# Editing a minibinder against a molybdopterin-binding oxidoreductase

A tryptophan, set in a helix among other aromatic residues and arginines, is the landmark of this binding site. The target is an oxidoreductase molybdopterin-binding domain-containing protein from Pseudomonadota, possibly a single domain of it.

Target sequence: MVKNNLLSPGQFAIDHFPRFGLTQYADKYSTQSSPLDILISGDVEDKIRLAEKDLDPLTRIEQTSDFHCVTTWTRQNLLWSGYRFKDFYQKIILPNVRPSNKANYVIFRSQDGFRSILPLSDLLADEVLLADRLDGEPLSAKHGAPLRLVTPAHYGYKSTKHLTTIEFWPDESKFHPPMYRFMSHPRARVEFEERGLWFPGWFLRYLYRPQIKSTIKLFEETMK

Starting binder: DIDKMMKELEKIFKGSSKKFMKELKKLFEDDDDDDDDDEKYKKFKKILEKHGQKPDIKYFNFYN

Nothing here is measured in a lab: the structures are predicted, and each outcome is judged from the computed interface. Each variant is built on and compared with the current lead, initially the starting binder, and only a variant that scores higher replaces it.

## Y41D

Binder Y41, in helix 3, rests against target W202 and Y206. What does aspartate do here?

Prediction: The variant scores below the current lead. D41 has no lasting contact, probably because it is too short to reach the target.

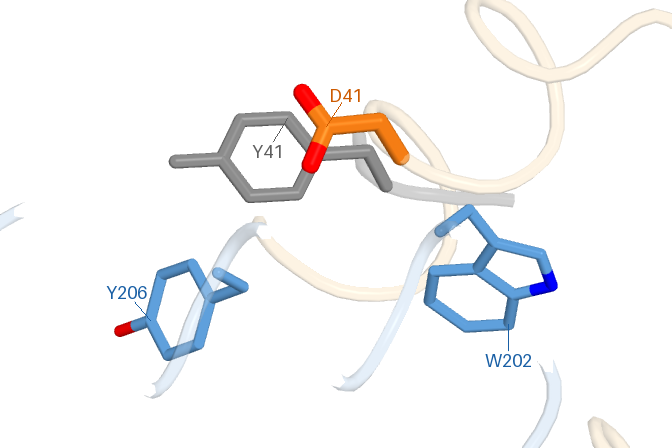
Y41D beside target W202 and Y206, with the old side chain gray, the new one orange and target residues blue. Each close-up shows one of several predicted models, with close polar atoms joined by dashes; the text goes by what most predictions agree on, which may be fewer bonds.

## Y63T

Y63, in the binder's tail loop, lies against target T23 and Q24. How does threonine compare?

Prediction: The two score about level. T63 makes no steady contact, suggesting that the ring's contacts add little.

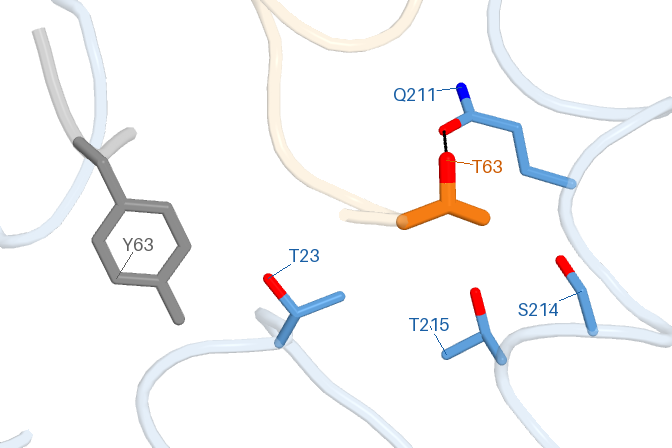
Y63T with target T23, Q211, S214 and T215, the old binder overlaid on the new pose.

## K4L, D37E, F44Q and F62S

Binder K4 (helix 1) touches target W198. In helix 3, D37 meets target W202 and R205 near E193, and F44 meets W202, F203 and Y206. Tail residue F62 touches target L22, Q24 and Y180. What if all four change?

Prediction: The combination underperforms in silico. The pose shifts, with L4 still on W198 and E37 still paired with R205. Q44 hydrogen-bonds to the F203 backbone, and the S62 backbone to target G21 and L22. Lost nonpolar packing at 44 may contribute, but no edit is isolated.

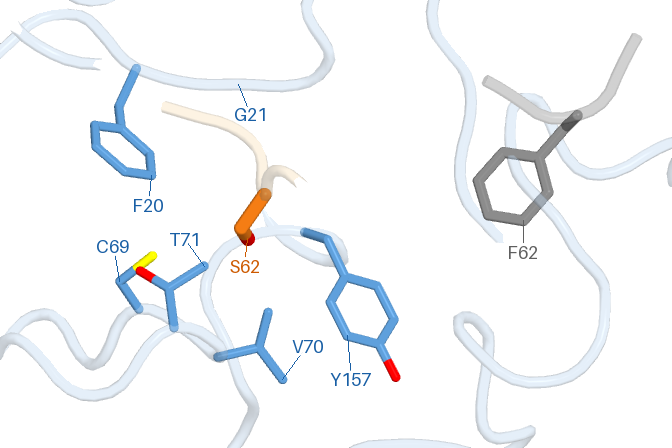
F62S with target F20, G21, V70 and T71, the old binder overlaid on the new pose.

## F62I

What happens when binder F62, against target L22, Q24 and Y180, alone becomes isoleucine?

Prediction: The result is essentially unchanged. I62 only grazes Y180, so a ring seems optional here.

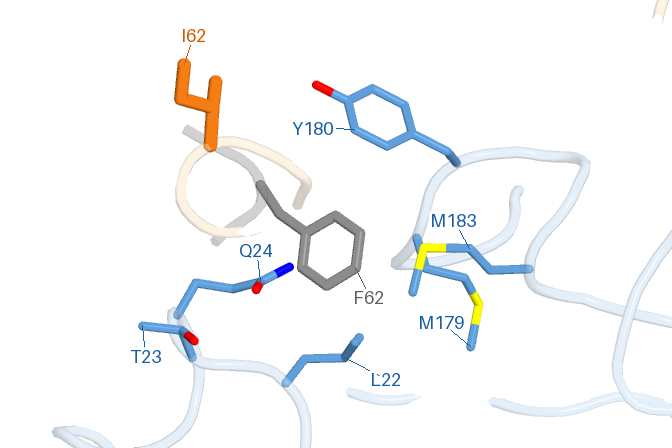
F62I among target L22, T23, Q24 and Y180.

## L9F

Binder L9, in helix 1, sits against target F199 and F203. How does phenylalanine fare?

Prediction: It scores below the current lead. F9 keeps those partners, but binder I57 loses target Q211. The extra bulk may disturb how the binder sits.

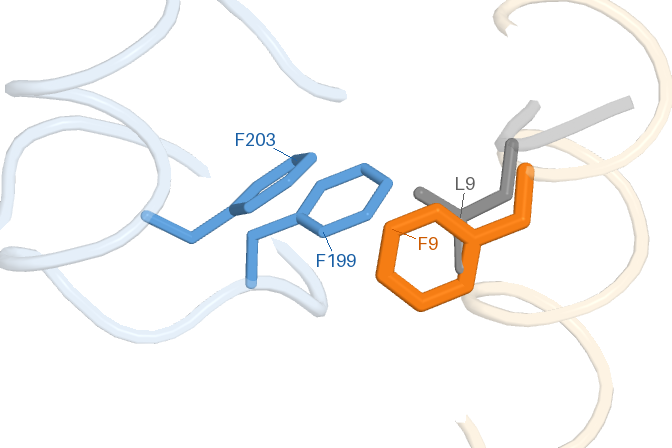
L9F beside target F199 and F203.

## F44L

Binder F44 faces target W202, F203 and Y206 from helix 3. What does leucine change?

Prediction: This variant outperforms the current lead in silico and replaces it. L44 touches the same rings, while binder Y41 leaves Y206 and hydrogen-bonds to target R205. A smaller nonpolar side chain may fit this aromatic cluster more easily.

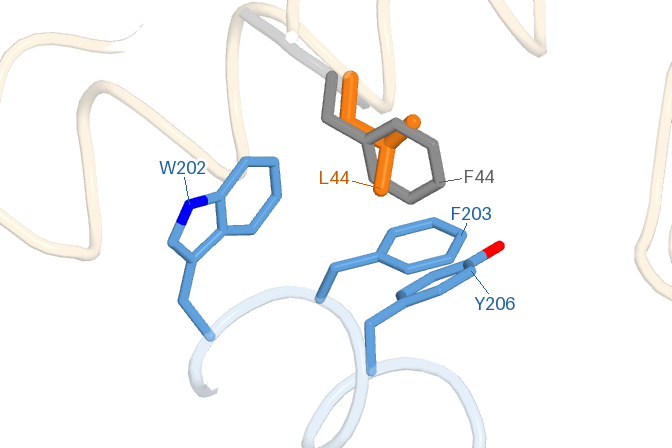
F44L against target W202, F203 and Y206.

## Y41E

Binder Y41 now touches target W202 and hydrogen-bonds to R205. What follows if it becomes glutamate?

Prediction: The designs roughly tie, so Y41 stays. E41 forms salt bridges with target R205 and R209. Longer than aspartate, it plausibly reaches far enough to trade packing for charge pairing.

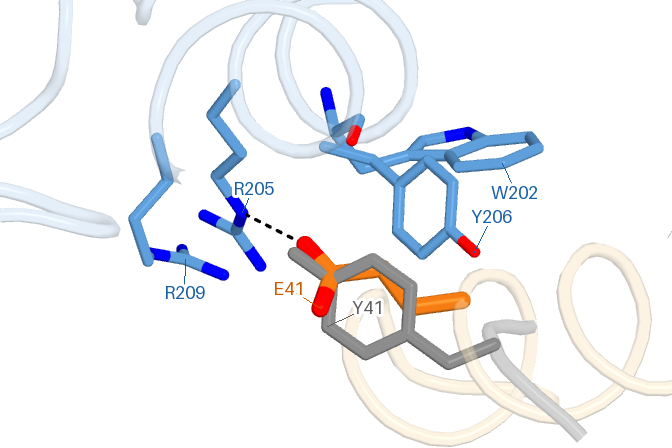
Y41E with target W202, R205, Y206 and R209.

## L9G

How does the design respond to glycine in place of binder L9, which contacts target F199 and F203?

Prediction: It underperforms in silico. G9 only brushes F199. Removing the side chain probably leaves a gap and may loosen helix 1.

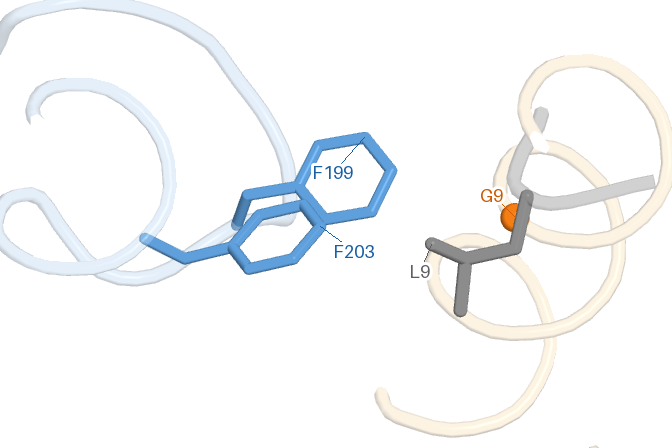
L9G beside target F199 and F203.

## E8V, Y41E, F60T and N64D

Binder E8 (helix 1) touches target F182, W198 and F199, while Y41 meets W202 and R205. In the binder's tail, F60 contacts target M183, L207, Y208 and Q211, and N64 has no steady partner. What do these edits do together?

Prediction: The variant scores above the current lead, and all four carry forward. V8 keeps the aromatic neighbours of E8, E41 pairs with target R209, T60 retains L207 and Q211, and D64 skims target Q24 and Y180. Valine may suit those rings better than a charged residue does, though no single edit can be credited.

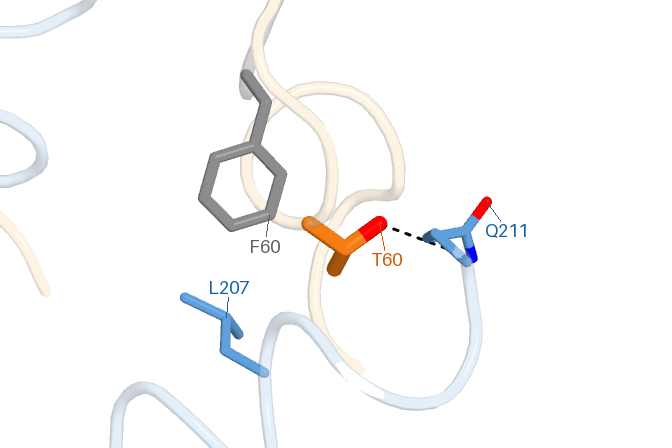
F60T with target L207 and Q211, the old binder overlaid on the new pose.

## Y59W

Y59, in the binder's tail, leans on target Y180 and F182. What does tryptophan do there?

Prediction: Tryptophan scores below tyrosine. W59 adds target M183, but the pose shifts and binder T60 loses L207 and Q211. The larger ring may displace the tail.

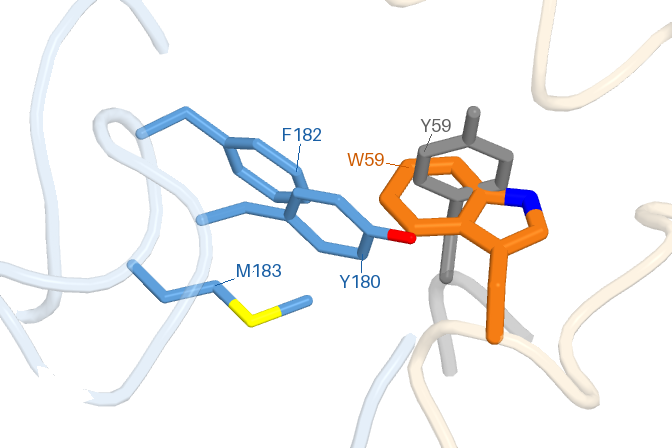
Y59W with target Y180, F182 and M183.

## L48V

Binder L48, in helix 3, touches target Y206. How does valine compare?

Prediction: Valine outperforms leucine in silico and joins the current lead. V48 still meets Y206, and binder F13 now reaches target F203. The shorter side chain may let the binder settle closer.

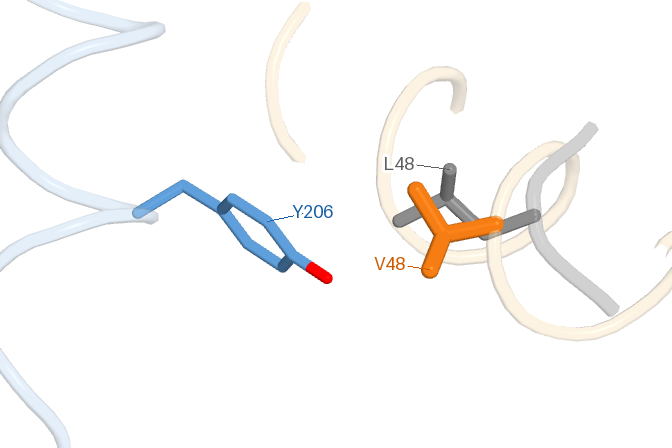
L48V beside target Y206.

## F62P

Binder F62 now contacts target G21, L22, T71, M183 and Y208. What is the effect of proline?

Prediction: It scores about the same and is not kept. In a shifted pose, P62 rests on target Y180, and binder I57 gains Y180, F182 and Q211. The tail seems to compensate by rearranging.

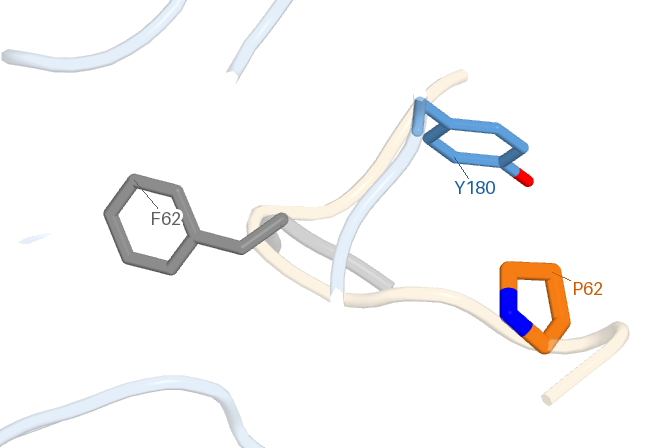
F62P with target Y180, the old binder overlaid on the new pose.

## T60F

Binder T60 touches target L207 and Q211. What if phenylalanine returns?

Prediction: There is no clear difference, and T60 stays. F60 adds target F182, M183 and Y208, perhaps offset by binder M5 and F62 losing target W198 and L22, respectively.

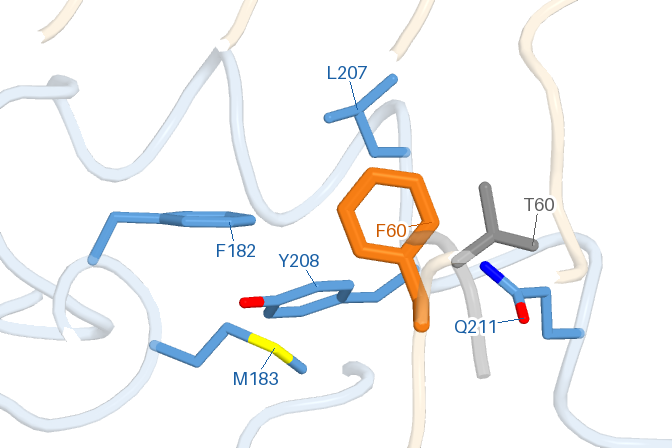
T60F among target F182, M183, L207, Y208 and Q211.

## M5I, L9F, E41K and F62H

In binder helix 1, M5 touches target W198 and F199, and L9 touches F199 and F203. Binder E41 meets target R205, Y206 and R209, while F62 meets target G21, L22, T71, M183 and Y208. How does editing all four turn out?

Prediction: The variant scores far below the current lead. I5 and F9 keep their partners, K41 retains only Y206, and H62 has no steady contact. Charge repulsion and crowding at 9 may add up, but the causes cannot be separated.

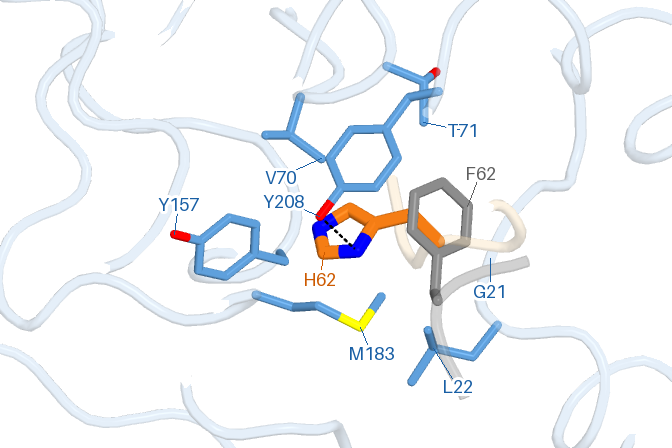
F62H with target G21, L22, T71, M183 and Y208.

## E41K

Binder E41 lies on target Y206 and forms salt bridges with R205 and R209. What does lysine do alone?

Prediction: Lysine underperforms in silico. K41 merely grazes target W202 and Y206, and the position's salt bridges vanish. The arginines likely repel its positive charge.

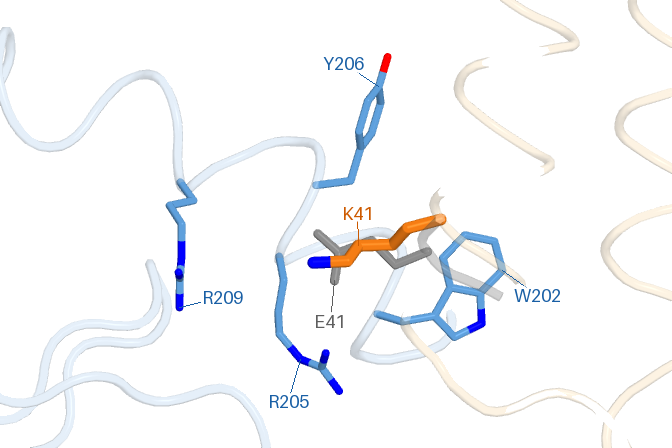
E41K with target W202, R205, Y206 and R209.

## K58F

K58, in the binder's tail, hardly reaches target Y180. What happens with phenylalanine?

Prediction: The design scores below the current lead. F58 settles against Y180, while binder I12 loses target F203. These contacts do not clearly explain the drop.

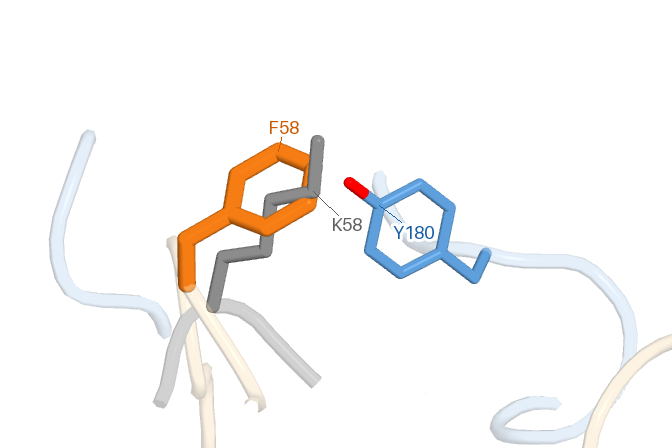
K58F beside target Y180.

## E8V, Y41E, F44L, L48V, F60T and N64D together

The best design is the L48V variant, which carries these six edits and scores far above the starting binder, with a confidently predicted interface.

Final binder: DIDKMMKVLEKIFKGSSKKFMKELKKLFEDDDDDDDDDEKEKKLKKIVEKHGQKPDIKYTNFYD

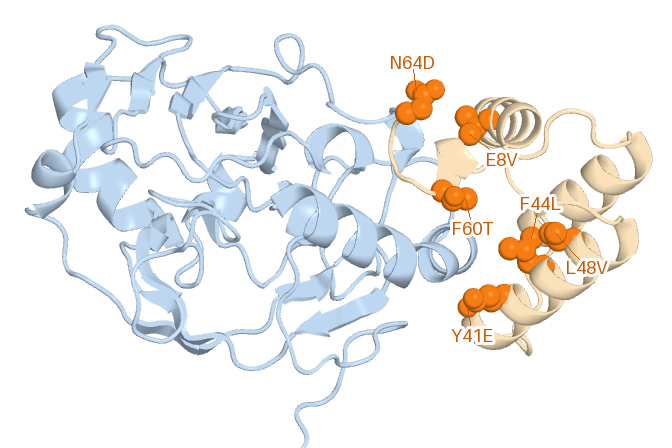
The final complex, with the target pale blue, the binder pale orange and side chains that differ from the start as orange spheres.

## What this target wants from a binder

The predictions favor nonpolar cover for target W198, F199, W202, F203 and Y206, supplied by binder M5, V8, L9, I12, F13, L27, F28, L44 and V48. Moderate size does best where tested: leucine over glycine or phenylalanine at 9, leucine over phenylalanine at 44, and valine over leucine at 48.

Beside this patch, target R205 pairs with binder D38 and E41, and R209 with E41. Glutamate and tyrosine score alike at 41, whereas aspartate and lysine are disfavored.

The binder's tail tolerates the smaller residues tried singly at 62 and 63, and either threonine or phenylalanine at 60. The predictions favor keeping Y59 against target Y180 and F182, and avoiding tryptophan there or phenylalanine at 58.